Engineer: How does a small protein cover exposed hydrophobic side chains while accommodating the charges around them? That is the problem on Rpo5, a subunit of archaeal DNA-directed RNA polymerase.

The target sequence is: MAEEAKKVDVLKHFLVPQHQILTKEEAQKLLETYNISPLQLPVILATDPVVKTIGAKPGDIIKITRKGKLGQTFYYRRVV

The starting minibinder is: SAELRVAAIILIRALYRRIAEGRGSPRARRLLRKNGRRFGMTEEDGAQDAPDYEEEEIEEVYEVAEQVFDALDEEEENQ

Structure prediction before any mutation:
């Protein structure tokens, strides 16, 4: 139906950031790449509505992808 | 869908942030009046991980937000 096409376009819209829970391997690679400990990451509460919605738990690292006209920017948050 | 819910949460935060920073508009206030309390959210949520959209983007942000909220309303009506 026409509504389904609009829903798909909206979710893919570049103004809507994506949120992904990193695997253990991805989280370890992130920390090694930047030479940091998990405690140096900015935090997000386990009570946060996004955290609840995607099912993230304390200790998880969430990768936030923001798309811009010139490319993608990545942000990371540790769930507490 | 979880994807629509995440999108709505992010857009509500962005709108609350703009109002808190003095960059609100009647359209932003109307959207928040209808949608700002979804998922247990309040105006305090604008201070946490809210996107900071450019001024030339903001009218498109309002249109995207309306489409996301409409899609959520349709999902709730079809339950």
């Amino acid at each position: 139906m026409a509504e389904e096409a609009k829903k798909v376009d909206v979710l893919k819209h570049f103004l809507v950031p994506q949120h992904q829970i990193l695997t253990k391997e991805e989280a370890q690679k992130l920390l090694e790449t930047y030479n940091i400990s998990p405690l140096q990451l900015p935090v997000i509460l386990a009570t946060d509505p996004v955290v609840k919605t995607i099912g993230a738990k304390p200790g998880d690292i969430i990768k936030i992808t923001r798309k811009g006209k010139l490319g993608q920017t990545f942000y990371y948050r540790r769930v507490v | 869908s979880a994807e629509l819910r995440v999108a709505a949460i992010i857009l509500i935060r962005a709108l609350y942030r703009r109002i808190a920073e003095g960059r609100g508009s009647p359209r932003a206030r109307r959207l928040l009046r209808k949608n700002g309390r979804r998922f247990g959210m309040t105006e305090e949520d604008g201070a946490q991980d809210a996107p900071d959209y450019e001024e030339e983007e903001i009218e498109e942000v309002y249109e995207v937000a309306e489409q996301v909220f409409d899609a959520l309303d349709e999902e709730e009506e079809n339950q």

Analyst: Every structure and outcome here is a computed prediction, not a laboratory measurement. Each design is compared with the reference, the best so far, and its mutations carry forward only if it does better.

Engineer: The first design has E56D, Q67E and F69L. Of the original residues, only Gln67 has a steady partner, target Val10.

Analyst: Predicted affinity is about the same. Asp56 forms a salt bridge with target Lys69, Glu67 only grazes target Val10, and Leu69 finds no partner. Gain and loss may cancel.

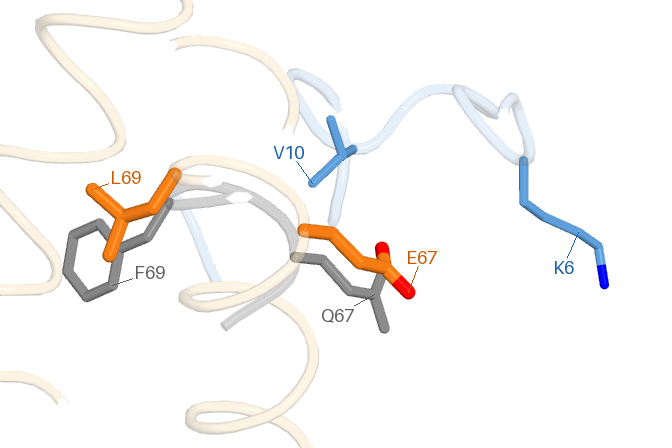
Q67E and F69L, with old side chains gray, new ones orange, and target Lys6 and Val10 blue. Dashes in these pictures mark polar contacts in a single prediction; some don't hold up in repeat predictions, and the text doesn't count them.

Engineer: What about V6F, F39Y and E60L? Val6 rests on target His19 and Thr53, Phe39 grazes target Pro49, and Glu60 touches target Leu15 and hydrogen-bonds to target His13.

Analyst: The modelled interface deteriorates. The binder shifts, Phe6 meeting target Val16, His19, Val50 and Ile54, and Leu60 meeting target Leu11; Tyr39 remains marginal. The ring at position 6 may be too bulky.

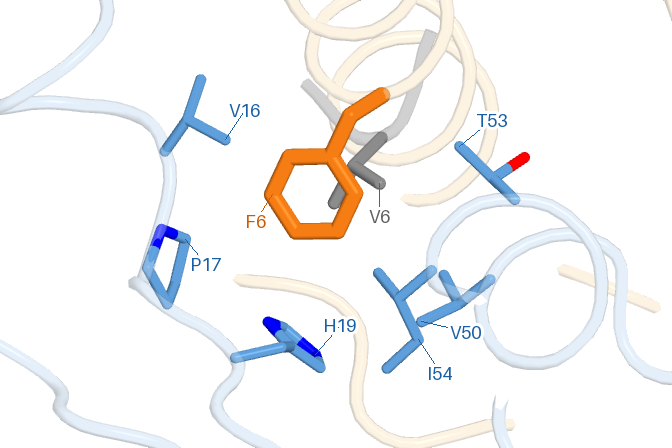
V6F with target Val16, His19, Val50 and Ile54.

Engineer: V6T and E60A revisit two of those positions, alongside E57W. Glu57 lies against target Leu15.

Analyst: Predicted affinity hardly moves. The binder shifts, Thr6 and Ala60 make only faint contact, and Trp57 meets target Phe14. New packing on target Val16 may compensate.

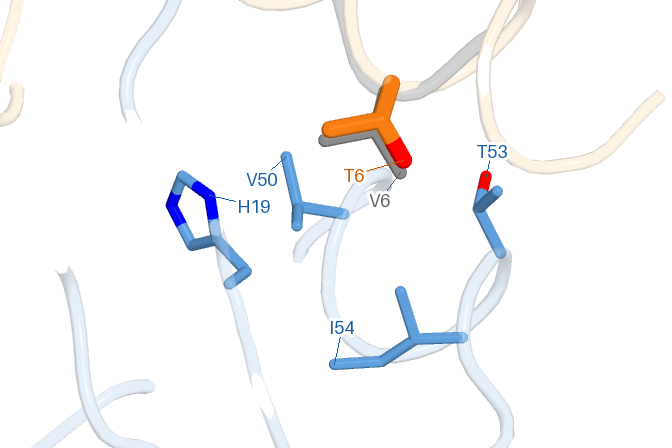
V6T with target His19, Val50, Thr53 and Ile54.

Engineer: And A2T, D52E and Y53V? Ala2 and Asp52 brush target Thr53 and Arg66 respectively, while Tyr53 covers target Leu15 and hydrogen-bonds to its backbone.

Analyst: The modelled interface holds level. Val53 loses contact and Glu52 stays peripheral, but Thr2 reaches target Ile54 and binder Met41 settles on target Pro49, perhaps offsetting the loss.

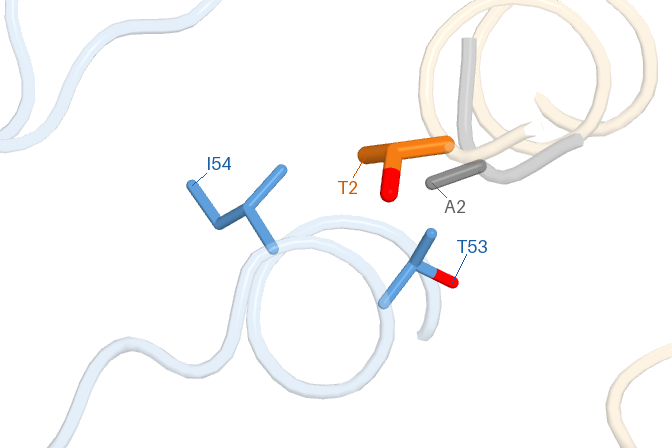
A2T with target Thr53 and Ile54.

Engineer: Next are V6L, M41K and P51L. Val6 touches target His19 and Thr53, Met41 skims target Pro49, and Pro51 meets target Arg66.

Analyst: Predicted affinity is far lower. The binder cannot be placed reliably, so there are no contacts to explain why.

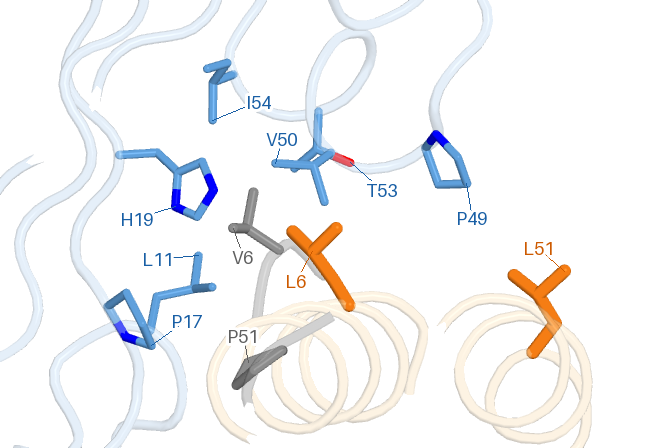
V6L and P51L with target Pro17, His19 and Thr53.

Engineer: What of I9S, E60L and A71W? Ile9 covers target Pro49 and Val50, Glu60 bonds to target His13, and Ala71 touches target Lys7.

Analyst: The modelled interface deteriorates. Ser9 scarcely reaches its partners, Leu60 keeps only target Leu15, and Trp71 spans target Lys7 and Val10. Small, polar serine plausibly leaves hydrophobic surface uncovered.

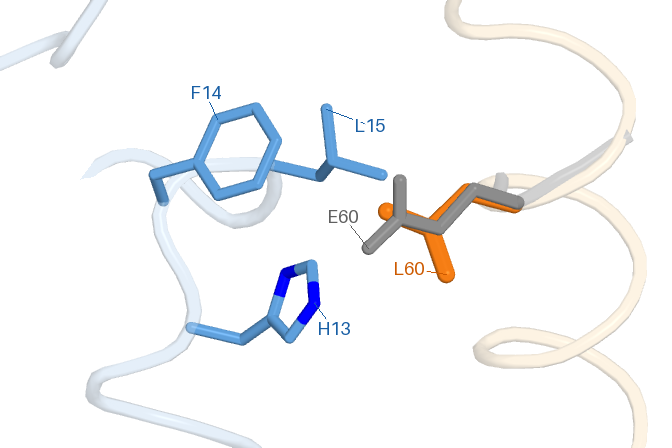
E60L with target His13, Phe14 and Leu15.

Engineer: Now I10M, R13K and E60A. Ile10 sits on target Pro17 and His19, Arg13 pairs with target Asp48, and Glu60 bonds to target His13.

Analyst: The modelled interface improves, making this the reference. Met10 adds target Val50, Lys13 keeps the salt bridge, and Ala60 gives up the hydrogen bond. Binder Met41 meets target Pro49, and binder Gln48 hydrogen-bonds to the backbone of target Val43. Fuller hydrophobic coverage may help, though no mutation can be credited alone.

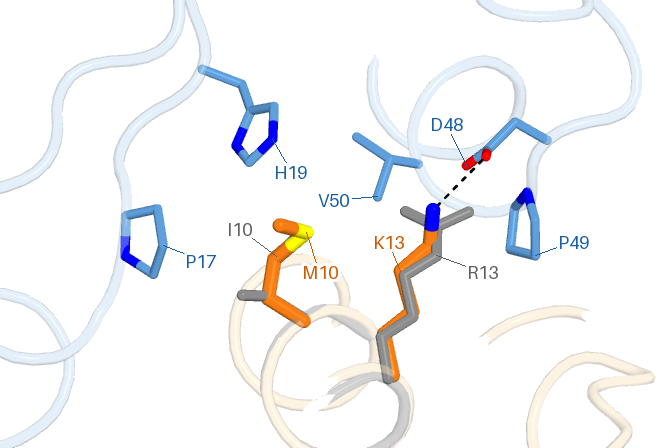
I10M and R13K with target Pro17, His19, Asp48 and Val50.

Engineer: From there, V6I, K13R and Q48G? Val6 touches target Thr53, Lys13 pairs with target Asp48, and Gln48 engages target Val43 and Ile44.

Analyst: Predicted affinity is lower. Ile6 and Arg13 keep those partners, but Gly48 has none, and binder Met10 leaves target Val50. Either loss could matter.

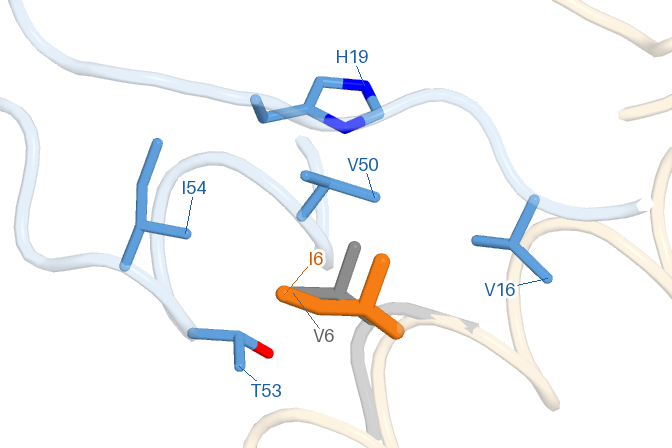
V6I with target His19, Val50 and Thr53.

Engineer: How about K13L, A60R and V61I? Lys13 has its salt bridge; Ala60 grazes target Leu15, and Val61 rests against it.

Analyst: The modelled interface deteriorates sharply. Arg60 and Ile61 both contact target Leu15, but Leu13 has no steady partner and binder Met10 loses target Val50. Depriving target Asp48 of its countercharge is a likely cost.

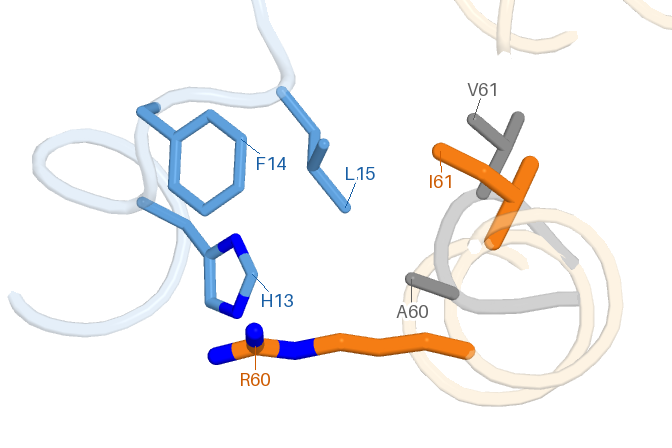
A60R and V61I with target His13, Phe14 and Leu15.

Engineer: Consider A60P, V64I and D70G. Ala60 skims target Leu15, Val64 meets target His13, and Asp70 has no lasting contact.

Analyst: Predicted affinity is essentially unchanged. Ile64 adds target Leu15, while the other two resemble their predecessors in contacts. Proline and glycine usually weaken helices, yet no net penalty appears.

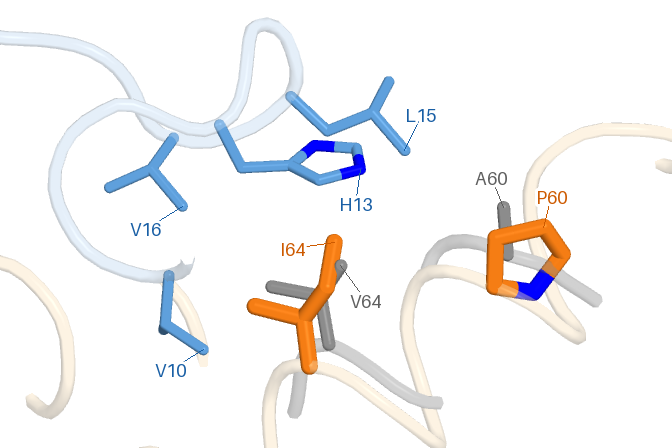
V64I and A60P with target His13 and Leu15.

Engineer: And P51D, Q67D and E75Q? Pro51 now lies on target Pro17, Gln67 touches target Val10, and Glu75 is unengaged.

Analyst: The modelled interface is no better or worse. Asp51 keeps target Pro17, while Asp67 and Gln75 lack steady partners, suggesting that Gln67's contact is dispensable.

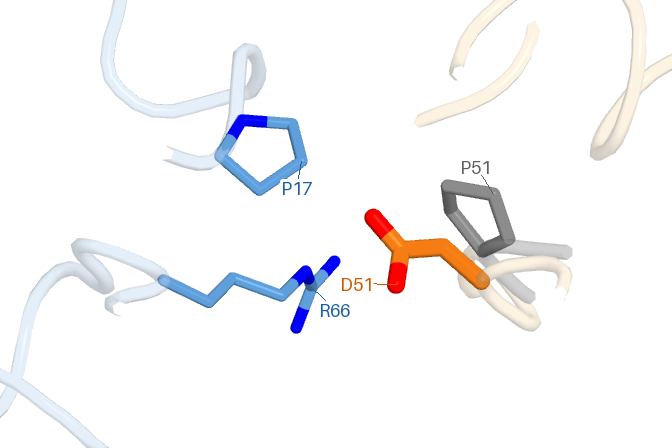
P51D with target Pro17 and Arg66.

Engineer: P51R, V61M and V68A replace residues touching target Pro17, Leu15 and Val10, respectively. What follows?

Analyst: Lower predicted affinity. Met61 keeps its partner, but Arg51 only brushes target Phe14, Arg66 and Lys67, Ala68 loses contact, and binder Met10 leaves target Val50. Reduced packing or charge repulsion could be responsible.

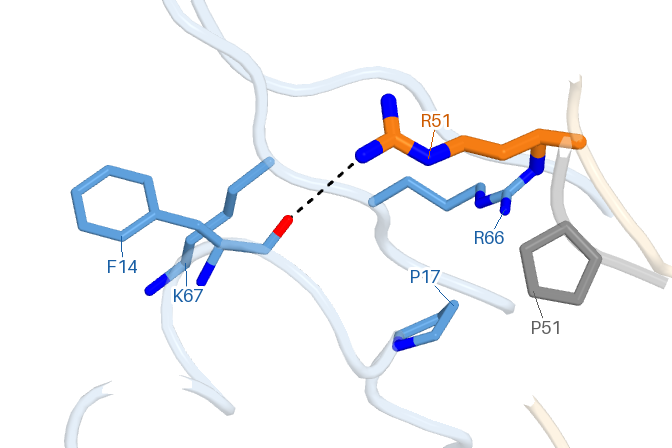
P51R with target Phe14, Pro17, Arg66 and Lys67.

Engineer: Then I9M, Q48N and V68M? Ile9 covers target Pro49 and Val50, Gln48 engages target Val43 and Ile44, and Val68 meets target Val10.

Analyst: The modelled interface deteriorates. Met9 adds target Thr53 and Met68 keeps its partner, but Asn48 merely grazes target Asp48. The shorter amide may miss the backbone, or flexible methionine may fit less snugly than isoleucine.

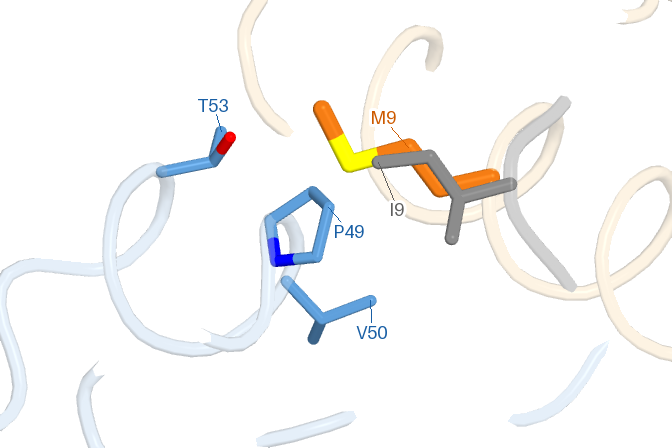
I9M with target Pro49, Val50 and Thr53.

Engineer: What about E3A, I9F and Q67W? Glu3 touches target Leu11, Ile9 target Pro49 and Val50, and Gln67 target Val10.

Analyst: Predicted affinity is much lower, and no dependable binding arrangement emerges. Crowding by Phe9 is conceivable, but no contacts are available to support that.

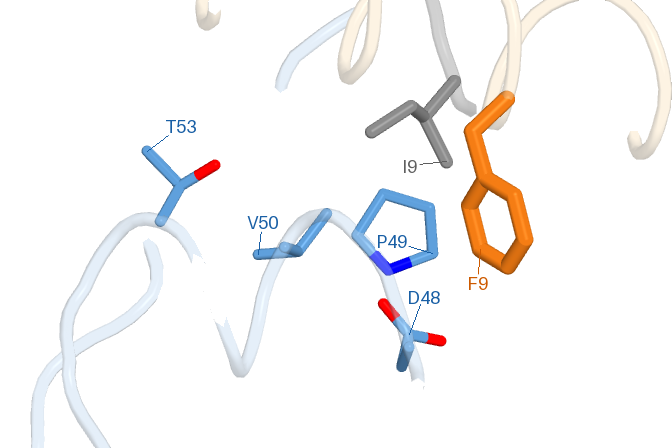
I9F with target Asp48, Pro49, Val50 and Thr53.

Engineer: Take D52E, E56D and V64A. Asp52 brushes target Arg66, Glu56 pairs with target Lys69, and Val64 meets target His13.

Analyst: The modelled interface stays about level. Glu52 makes a backbone hydrogen bond with target Arg66, Asp56 keeps the bridge, and Ala64 skims target Leu15. Binder Gln48 loses its hydrogen bond, so the changes may balance.

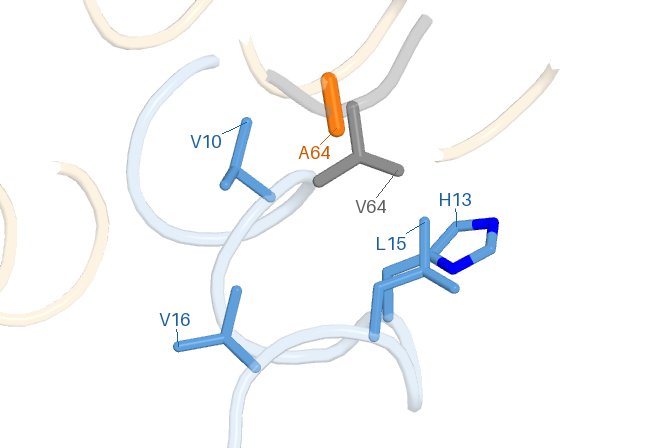
V64A with target His13 and Leu15.

Engineer: And A2I, M10I and Q67E? Ala2 grazes target Thr53, Met10 covers target Pro17, His19 and Val50, and Gln67 touches target Val10.

Analyst: Predicted affinity is higher, and this becomes the reference. Ile10 keeps those partners and adds target Val16, Glu67 pairs with target Lys12, and Ile2 remains marginal. Both Ile10 and Glu67 appear earlier without this full set of contacts, so the benefit probably depends on context.

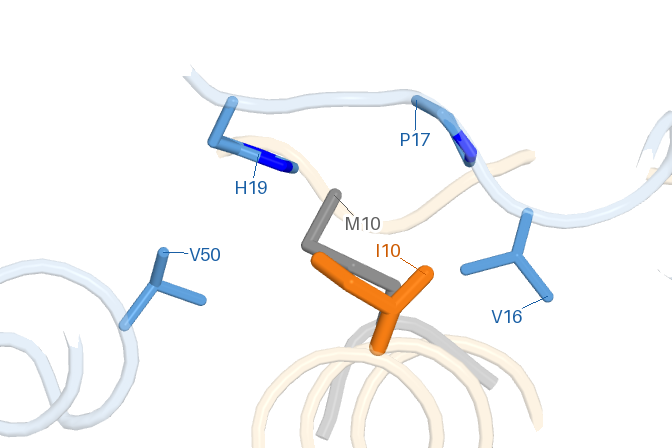
M10I with target Val16, Pro17, His19 and Val50.

Engineer: Next come I9V, M41I and E63Q. Ile9 spans target Pro49, Val50 and Thr53, Met41 touches target Pro49, and Glu63 has no steady partner.

Analyst: The modelled interface deteriorates greatly. Val9 loses target Thr53, Ile41 keeps its partner, and Gln63 stays free. Binder Ile10 leaves target Val50, and binder Gln48 loses its hydrogen bond. Small shape changes may unsettle neighbouring contacts.

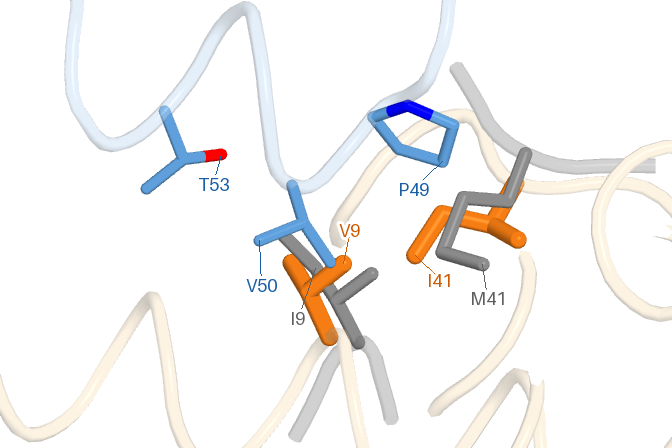
I9V and M41I with target Pro49, Val50 and Thr53.

Engineer: What of I2T, V6L and V64W? Ile2 grazes target Thr53, Val6 rests on it, and Val64 now meets target Lys12.

Analyst: Predicted affinity is far lower. Thr2 stays marginal, Leu6 moves onto target His19 and Val50, and Trp64 meets target Leu15. Binder Ile9 and Ile10 both lose target Val50, perhaps displaced by leucine.

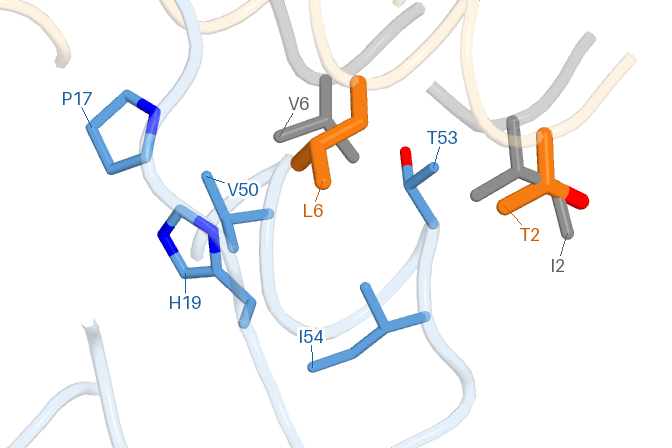
V6L and I2T with target His19, Val50 and Thr53.

Engineer: Which design is best overall?

Analyst: The one carrying A2I, R13K, E60A and Q67E, with position 10 back to isoleucine. Its predicted affinity is far higher than the starting design's, and its interface is modelled with confidence.

Its sequence is: SIELRVAAIILIKALYRRIAEGRGSPRARRLLRKNGRRFGMTEEDGAQDAPDYEEEEIEAVYEVAEEVFDALDEEEENQ

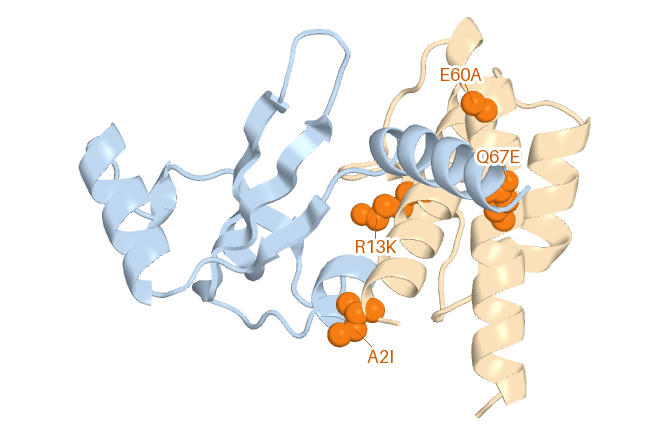
The final complex, target pale blue and binder pale orange, with side chains that differ from the start as orange spheres.

Engineer: So what does this target want?

Analyst: The predictions favor compact hydrophobic residues on the binder's first helix: Val6 on target Thr53, Ile9 on target Pro49, Val50 and Thr53, and Ile10 across target Val16, Pro17, His19 and Val50. Beside them, they favor positive Lys13 facing target Asp48, and Gln48, long enough to reach the backbone of target Val43. Binder Tyr53, Glu57 and Val61 surround target Leu15, a more forgiving region, while acidic Asp49 and Glu67 pair with target Arg77 and Lys12.

They disfavor enlarging binder Val6, replacing Ile9, removing the charge at position 13, shortening Gln48, or pulling position 10 off target Val50. Because the mutations come in groups, each preference remains an inference.